Biochemist: The target is the DUF951 domain-containing protein from Bacillota, and the starting binder is an antibody Fv, with heavy-chain residues prefixed H: and light-chain residues L:, numbered sequentially along each chain.
Target sequence: MYELNQIVRLKKPHPCGGKDWEIVRVGEDIKLRCLTCGRFVNLTRDELKKQARPAGNAEEKKANEESGKKV
Starting binder, our first reference: VH: DVQLVESGGGLVQPGGSRKLSCAASGFTMSNYLMHWVRQAPEMGLEWVAYIGENGRYIYYGDTVKGRFTISRDNPKNTLFLQMTSLRSEDTAMYYCARAPSYFSPNDNIMTYWGQGTSVTVSS VL: NIMLTQSPSSLAVSAGERVTMSCKSTQSLLNFFSSGESLAWYQQKPGQSPKLLIYWASTRYSGVPDRFTGSGSGTDFTLTINSVQPEDLAVYYCHQNLHPDTFGGGTKLEIK

Computed backbone of the complex, before any changes:
């Protein structure tokens, strides 16, 4: 379901304003790193599923990846 | 034996510059986010800056942003704080601190602290 | 920015007494970005560097005596020392690490 180094966009922004996150550890919980400020958070799989925006097609993935690079 | 040793403090005139160093031993610094935290005489702690493991992620406290630069030299296991445009308000003991490992579930806390180096900004 | 207000600023108690101190944040530290609360407590004894006591609001760091208890959630947090010892003379700081990092002003504990 979730993979190491996968980029996800969450509905609620981090307090720094960032919405794009890299999955940096996959276990019982998922560790994420904000691509804007570099801070870590840990979410349960249920919390992440609830907050993650639905994955789009390849075009949406590219746009999200490019947006993450800019930060 | 995790150790953090700050150096480079001293007396400096207002408007001057100073570069602090934090030498790490007993661990590989490239696995850890690092902080600078300062404490003015008889005052509380003020967070100054952090820098991510490879130097890509950097963030500054509002009072130092634009004047201070945090950096690291991972091959030398050393953290730096370049201070410019120094003011009397920057007079403080400066500590470096280590966050938990990148691989640890414990994150964003400061588990080890150095003993500090004193900076005095005075005419 | 997330600000932290600690109270009281200082207090003095006899050894063996129970001490409670407060930390309040301007924003909730409980949200989906945290497996626990993004709040920690540090102890700074005279002439020493700070030491981590509590993280995730209520989890004791390794080696911290069980007389130290962290509690609270959201915006209201408490550090309790159930039976104060002479070596607990220190200033106690709360620290939020949700974004970026902010310390409270400290609570100074003196032992009569």
């Amino acid at each position: 379901m979730y993979e190491l180094n996968q980029i996800v966009r969450l509905k609620k922004p981090h307090p720094c304003g960032g919405k794009d996150w890299e999955i940096v550890r996959v276990g019982e919980d998922i560790k994420l790193r904000c691509l804007t400020c570099g801070r870590f958070v840990n979410l349960t799989r249920d919390e992440l599923k609830k907050q993650a925006r639905p994955a789009g097609n390849a075009e949406e993935k590219k746009a999200n990846e490019e947006s993450g690079k800019k930060v | 034996d995790v150790q953090l040793v700050e150096s480079g403090g001293g007396l400096v005139q207002p408007g001057g510059s100073r570069k602090l160093s934090c030498a790490a031993s007993g661990f590989t610094m490239s696995n850890y986010l690092m902080h600078w935290v300062r404490q003015a005489p008889e005052m509380g702690l003020e967070w100054v800056a952090y820098i991510g493991e490879n130097g890509r992620y950097i963030y500054y406290g509002d009072t130092v942003k634009g004047r201070f630069t945090i950096s690291r030299d991972n091959p030398k296991n050393t953290l730096f704080l370049q201070m410019t445009s120094l003011r009397s308000e920057d007079t403080a003991m400066y500590y470096c601190a280590r966050a938990p490992s990148y691989f640890s579930p414990n994150d964003n806390i400061m588990t080890y602290w150095g003993q500090g180096t004193s900076v005095t900004v005075s005419s | 920015n997330i600000m932290l207000t600690q109270s009281p600023s200082s207090l003095a108690v006899s050894a063996g007494e129970r001490v409670t101190m407060s930390c309040k944040s301007t924003q909730s530290l409980l949200n989906f970005f945290s497996s626990g609360e993004s709040l920690a407590w540090y102890q700074q004894k005279p002439g020493q560097s700070p030491k981590l006591l509590i993280y995730w609001a209520s989890t004791r760091y390794s080696g911290v005596p069980d007389r130290f208890t962290g509690s609270g959630s959201g915006t209201d947090f408490t550090l309790t020392i159930n039976s104060v010892q002479p070596e607990d003379l220190a200033v106690y700081y709360c620290h939020q690490n949700l974004h970026p990092d902010t310390f409270g002003g400290g609570t100074k504990l003196e032992i009569k």
All structures here are predicted, and the binding outcomes are computed from them, not measured. The first mutant pairs H:Y50A in CDR-H2 with L:F33E in CDR-L1. H:Tyr50 hydrogen-bonds through its side chain to the backbone of the target's Cys37 and packs on its Arg39, while L:Phe33 lies against the target's Lys12, Pro13, Trp21 and Val41. What happens?

Structural biologist: It ranks far lower, so the reference stays. Neither new side chain is placed reliably, so no new contacts can be read. Probably the loss of two aromatic rings at once hurts, but this pair can't tell us which mutation matters more.

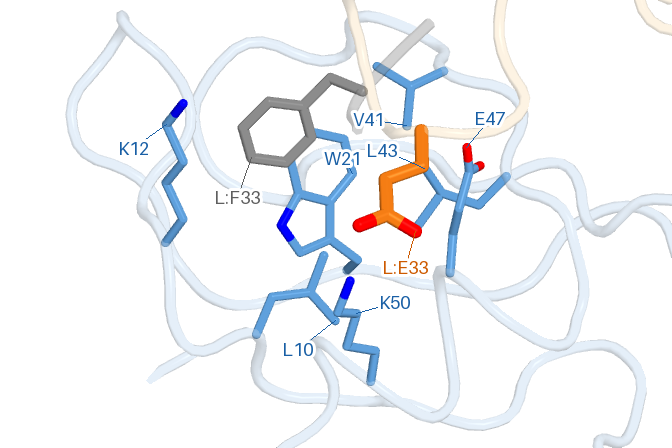
Close-up of L:F33E laid onto the reference's pose, with the old side chain in gray, the new one in orange and the target's residues in blue, including Lys12, Trp21, Val41 and Glu47. In every panel, a dashed line is a polar contact in that particular model; the discussion ignores those that don't recur across predictions.

Biochemist: Back to the starting binder, then. H:Y57H is also in CDR-H2, where H:Tyr57 packs on the target's Arg33, Leu35, Cys37 and Gly38. Does histidine serve there?

Structural biologist: This mutant is a poorer predicted binder, and the reference is unchanged. H:His57 gains a hydrogen bond to Arg33 and still packs on Cys37 and Gly38, but its contact with Leu35 is gone. On the light chain, L:Leu98 and L:His99 also lose contacts with the target's His14. A likely reason is that the smaller, more polar ring covers less of this surface.

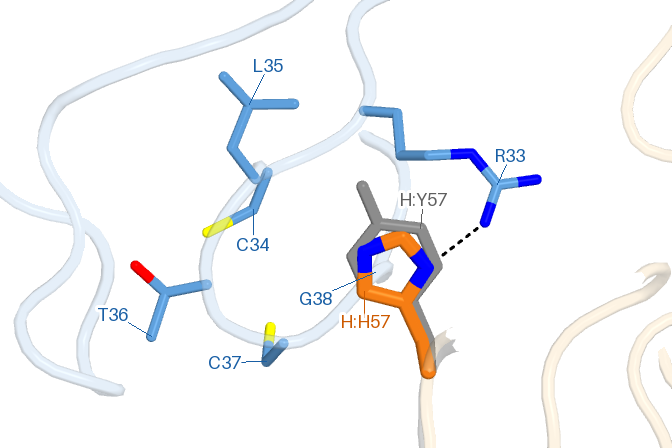
Close-up of H:Y57H, with the target's Arg33, Cys34, Leu35, Thr36, Cys37 and Gly38 drawn.

Biochemist: Next come two leucines on the same reference, H:Y102L in CDR-H3 and L:F33L in CDR-L1. H:Tyr102 packs on the target's Val24 and Phe40, and its backbone hydrogen-bonds to Lys31. L:Phe33 has the contacts you've already heard.

Structural biologist: The prediction barely moves, so the reference is kept. H:Leu102 holds on to the Lys31 hydrogen bond and to Phe40 but loses Val24, while L:Leu33 now packs on the target's Glu47 instead of its old neighbors. Perhaps a greasy side chain of moderate size is enough at both places, though opposite effects could also be cancelling out.

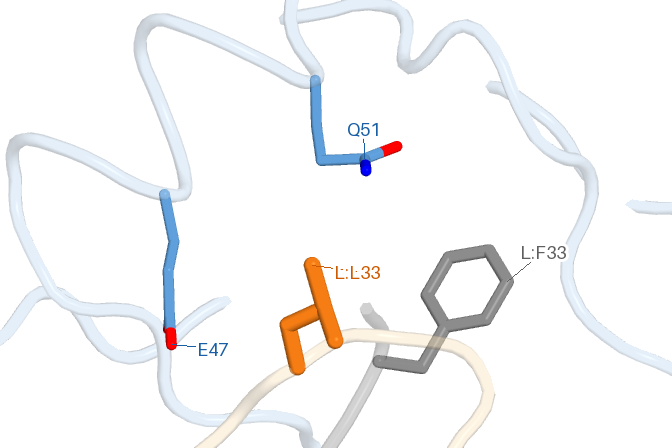
Close-up of L:F33L with the old binder laid onto the new pose, showing the target's Glu47 and Gln51.

Biochemist: Now H:Y50F alone. It keeps the ring of H:Tyr50 but removes the hydroxyl, at the residue that reaches the backbone of Cys37 and packs on Arg39.

Structural biologist: The mutation is predicted to diminish binding, and the reference stands. The phenylalanine has no dependable placement, so its contacts are unknown. Since only the hydroxyl was removed, losing its hydrogen bond to Cys37 is the likeliest cause.

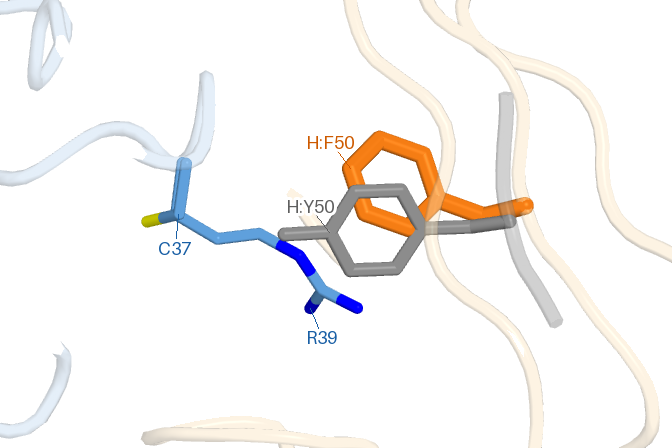
Close-up of H:Y50F beside the target's Cys37 and Arg39.

Biochemist: The same H:Y50F appears again, this time with L:S35M in CDR-L1. L:Ser35 touches the target through a hydrogen bond between its own backbone and that of Asn42.

Structural biologist: Together they bring a large predicted loss, and the reference doesn't change. Neither new side chain can be located with confidence. The fall is steeper than with H:Y50F alone, which suggests that the bulkier methionine adds harm, although it was never tried by itself.

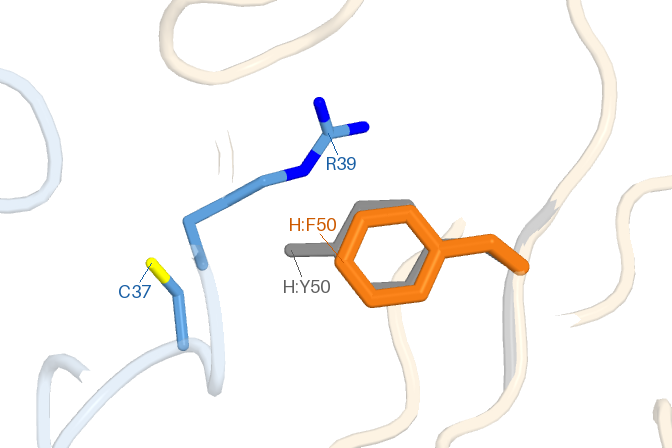
Close-up of H:Y50F from the double mutant, laid onto the reference's pose near the target's Cys37 and Arg39.

Biochemist: What about going smaller at that light-chain position? L:S35G leaves a backbone that could, in principle, still pair with Asn42.

Structural biologist: It is expected to reduce affinity, so we stay with the reference. L:Gly35 keeps no lasting contact with the target. Elsewhere, the side chain of H:Tyr102 gains a hydrogen bond to the backbone of Val24, but H:Asn108 loses its bond to the backbone of Phe40 and L:His99 its packing on His14. Glycine's extra flexibility may loosen the loop.

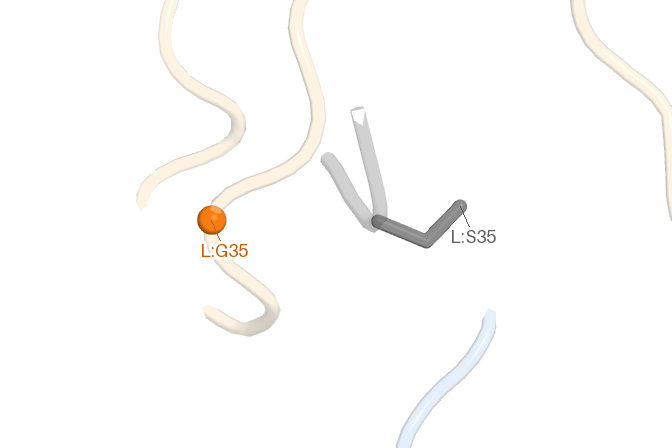
Close-up of L:S35G with the old binder laid onto the new pose; no target residue is close enough to be drawn.

Biochemist: H:Y50I returns to CDR-H2, replacing the tyrosine that contacts Cys37 and Arg39 with a branched aliphatic side chain.

Structural biologist: The mutant ranks far lower, and the reference holds. The isoleucine's position is too uncertain for its contacts to be described. It lacks both the ring and the hydroxyl, which fits a heavier penalty than phenylalanine's.

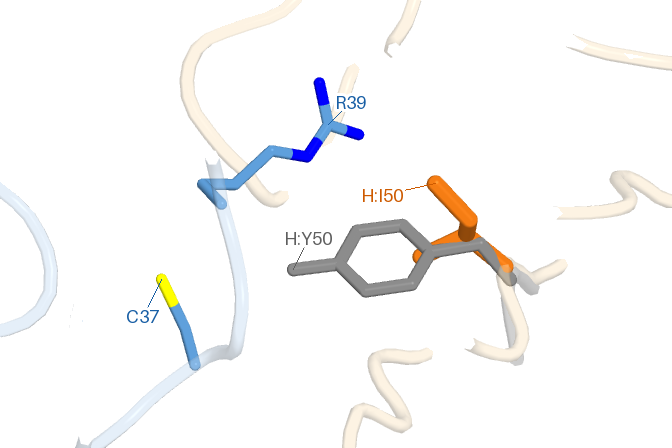
Close-up of H:Y50I laid onto the reference's pose, with the target's Cys37 and Arg39.

Biochemist: In CDR-L3, L:N97S shortens a side chain. L:Asn97 meets the target through a hydrogen bond from its backbone to Arg39.

Structural biologist: Predicted binding is essentially level, and the reference is retained. L:Ser97 makes the same backbone hydrogen bond to Arg39. Because the contact doesn't involve the side chain, a small polar replacement plausibly costs little.

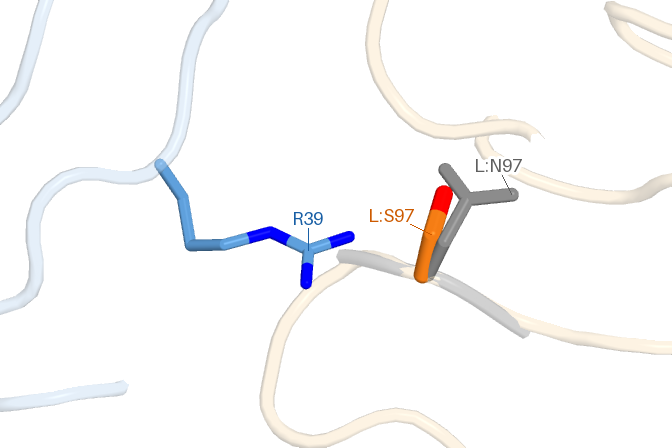
Close-up of L:N97S next to the target's Arg39.

Biochemist: Now two lysines side by side, L:N97K and L:L98K. L:Leu98 packs on the target's Pro15, and its backbone hydrogen-bonds to His14; L:Asn97 has the Arg39 bond we just discussed.

Structural biologist: The pair is a poorer predicted binder, leaving the reference in place. Neither lysine settles into a trustworthy position. Adding positive charge near Arg39 is a plausible problem, as is losing the greasy leucine against Pro15, but the two mutations were not separated.

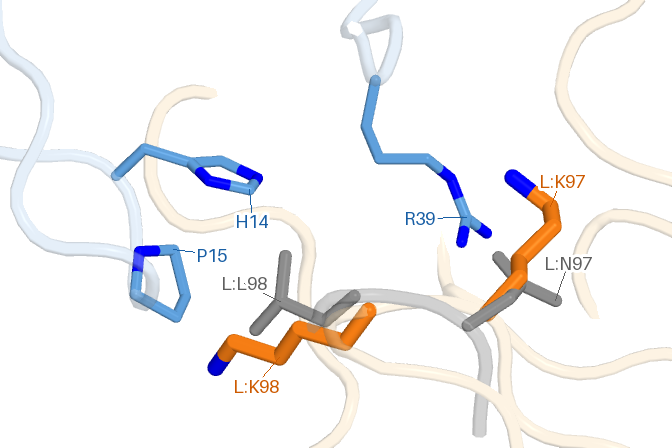
Close-up of L:N97K and L:L98K, with the target's His14, Pro15 and Arg39.

Biochemist: The next mutant joins H:S101G in CDR-H3 to L:N31Y in CDR-L1. H:Ser101 only grazes the target's Lys31, and L:Asn31 has no stable contact at all.

Structural biologist: This one ranks higher and becomes the new reference. L:Tyr31 now packs on Lys12, Pro13, His14, Pro15, Trp21 and Val41, with hydrogen bonds to the backbones of Lys12 and His14. H:Gly101 makes a backbone hydrogen bond to Lys31. Around them, L:Phe32 and L:Phe33 gain contacts with Glu47 and L:Ser34 with Thr44, while H:Tyr102 gives up Phe40. The large aromatic side chain looks like the main contributor, but the glycine's share is unresolved.

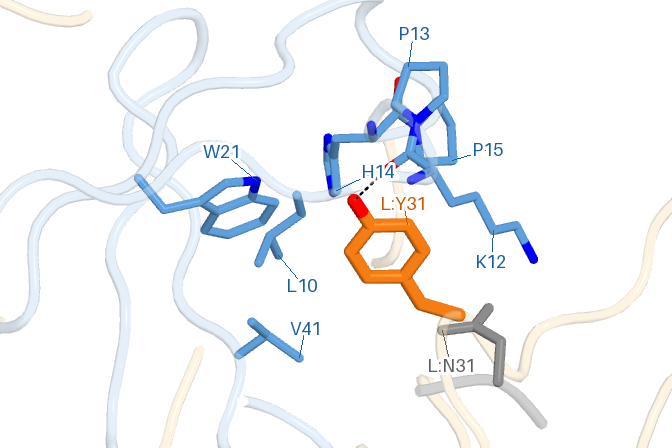
Close-up of L:N31Y among the target's Leu10, Lys12, Pro13, His14, Pro15, Trp21 and Val41.

Biochemist: From here, then, both of those mutations are carried along. H:N108K changes CDR-H3, where H:Asn108 packs on Arg39 and its side chain hydrogen-bonds to the backbone of Phe40.

Structural biologist: A large predicted loss, so the new reference remains. The model gives the lysine no clear position. Placing a positive charge beside the target's positive Arg39 would be expected to repel, and the asparagine's hydrogen bond is probably lost too.

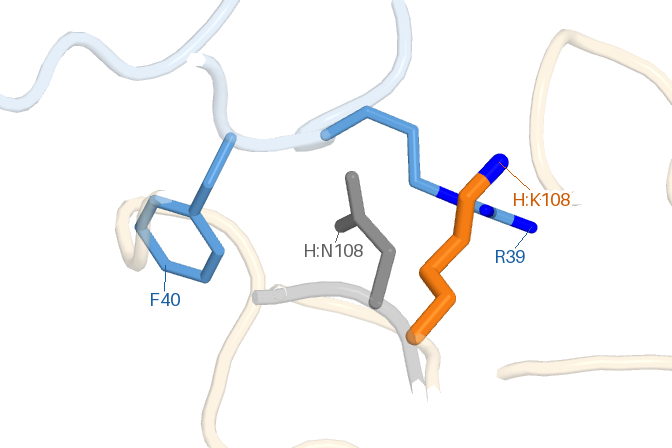
Close-up of H:N108K laid onto the reference's pose, with the target's Arg39 and Phe40.

Biochemist: And H:P105W, also in CDR-H3? In this reference H:Pro105 makes only slight contact with the target's Arg25 and Asn42.

Structural biologist: The two are nearly tied, so the reference is kept. H:Trp105 does pack on Arg25, yet the prediction hardly responds. Perhaps that spot is too exposed for extra contact to count for much.

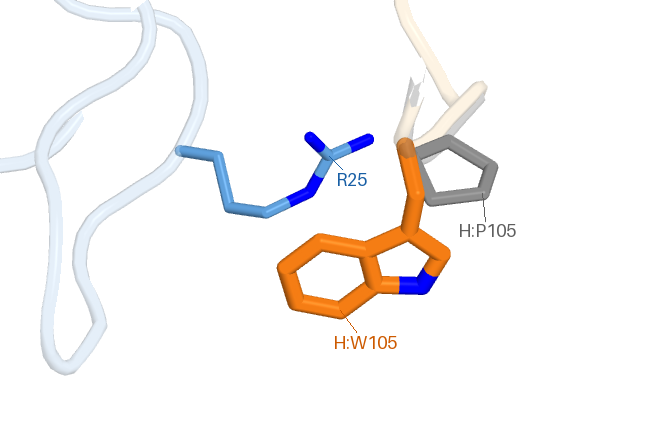
Close-up of H:P105W beside the target's Arg25.

Biochemist: H:Y50T tests a small side chain that still has a hydroxyl. In the current reference, H:Tyr50 hydrogen-bonds to Arg39 as well as to the backbone of Cys37, and packs on Arg39.

Structural biologist: Affinity is expected to be reduced severely, and the reference stays put. H:Thr50 holds no steady contact with the target, and H:Tyr57 lets go of Thr36 and Cys37. L:Tyr31 and L:Phe32 each pick up a contact, without rescuing the mutant. A hydroxyl on a short side chain seemingly can't replace the whole tyrosine.

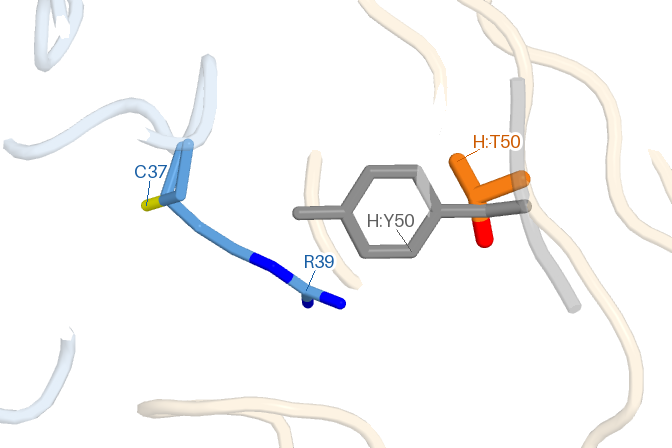
Close-up of H:Y50T with the target's Cys37 and Arg39.

Biochemist: H:Y102R swaps an aromatic residue for a charged one in CDR-H3. H:Tyr102 now packs only on Val24.

Structural biologist: It is predicted to boost binding, and the reference moves to this mutant. H:Arg102 forms a salt bridge with the target's Glu22, hydrogen-bonds to Asn5 and packs on Val24 and Phe40. It also sits near Arg33, a like charge that should cost something. The attraction to Glu22 probably outweighs it.

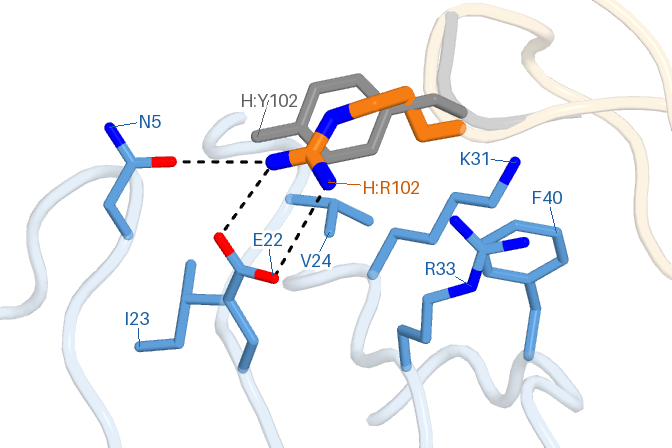
Close-up of H:Y102R with the target's Asn5, Glu22, Ile23, Val24, Lys31, Arg33 and Phe40.

Biochemist: With H:Arg102 now included, L:F33Y adds a hydroxyl in CDR-L1. L:Phe33 currently contacts the target through a backbone hydrogen bond to Glu47.

Structural biologist: No real change is predicted, and the reference is kept. L:Tyr33 makes that same backbone bond. Its side chain has no listed contact, which may be why the added hydroxyl matters little.

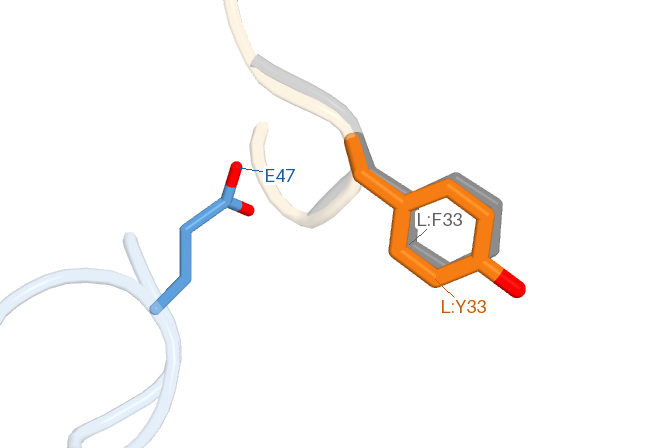
Close-up of L:F33Y near the target's Glu47.

Biochemist: L:Y31W puts a larger ring where L:Tyr31 packs on Lys12, Pro13, His14 and Trp21 and hydrogen-bonds to Lys12 and His14.

Structural biologist: The mutant scores on a par with the reference, which is not replaced. L:Trp31 packs on Lys12, Pro13, His14 and Pro15, and its side chain hydrogen-bonds to the backbone of Pro13. In exchange, L:Phe33 and L:Ser34 lose hydrogen bonds to Glu47. Either large aromatic ring seems to suit this patch.

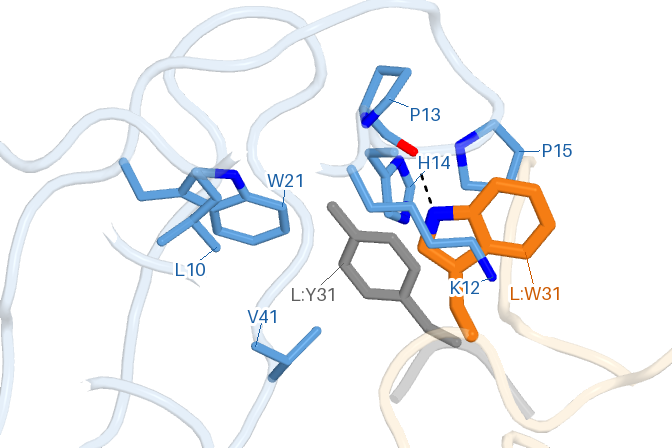
Close-up of L:Y31W among the target's Leu10, Lys12, Pro13, His14, Pro15, Trp21 and Val41.

Biochemist: Which design is the overall best, and what does this target want from a binder?

Structural biologist: The best is the current reference, the starting binder plus H:S101G, L:N31Y and H:Y102R. It ranks far higher than the start, though its predicted interface is only moderately confident.
Best design: VH: DVQLVESGGGLVQPGGSRKLSCAASGFTMSNYLMHWVRQAPEMGLEWVAYIGENGRYIYYGDTVKGRFTISRDNPKNTLFLQMTSLRSEDTAMYYCARAPGRFSPNDNIMTYWGQGTSVTVSS VL: NIMLTQSPSSLAVSAGERVTMSCKSTQSLLYFFSSGESLAWYQQKPGQSPKLLIYWASTRYSGVPDRFTGSGSGTDFTLTINSVQPEDLAVYYCHQNLHPDTFGGGTKLEIK

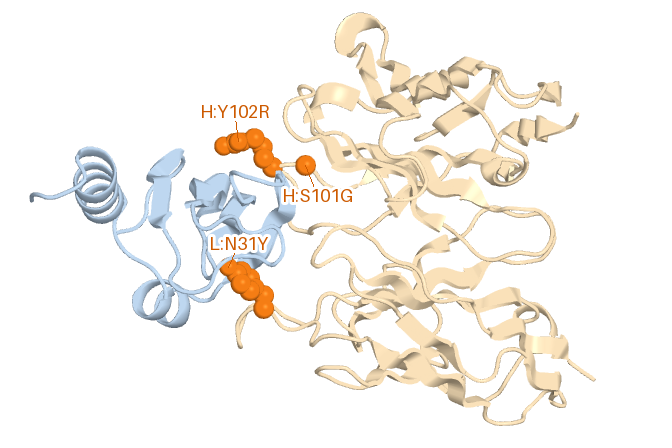
The whole final complex, with the target in pale blue, the binder in pale orange and the side chains that differ from the start as orange spheres.

Structural biologist: The predictions favor a full tyrosine at H:50, against Cys37 and Arg39: phenylalanine is worse, and isoleucine and threonine far worse. They favor tyrosine over histidine at H:57, on the surface from Arg33 to Gly38. At L:31, a large aromatic suits the patch around Lys12, Pro13 and His14, with tyrosine and tryptophan about equal, though the gain there arrived together with H:S101G. At H:102, arginine can pair with Glu22. H:108 favors asparagine over lysine beside Arg39, and L:35 favors serine over glycine.

Other positions look more forgiving. L:33 accepts tyrosine and, in a paired test, leucine; glutamate was tried only alongside a damaging change at H:50. L:97 tolerates serine, and H:105 tolerates tryptophan. What to avoid is new positive charge near Arg39, clearest at H:108 and less certain for the lysine pair at L:97 and L:98. H:Glu53 and L:Asp101 form modelled salt bridges with Arg33 and Arg39; they were never varied, so keeping them is a sensible inference, not a tested lesson.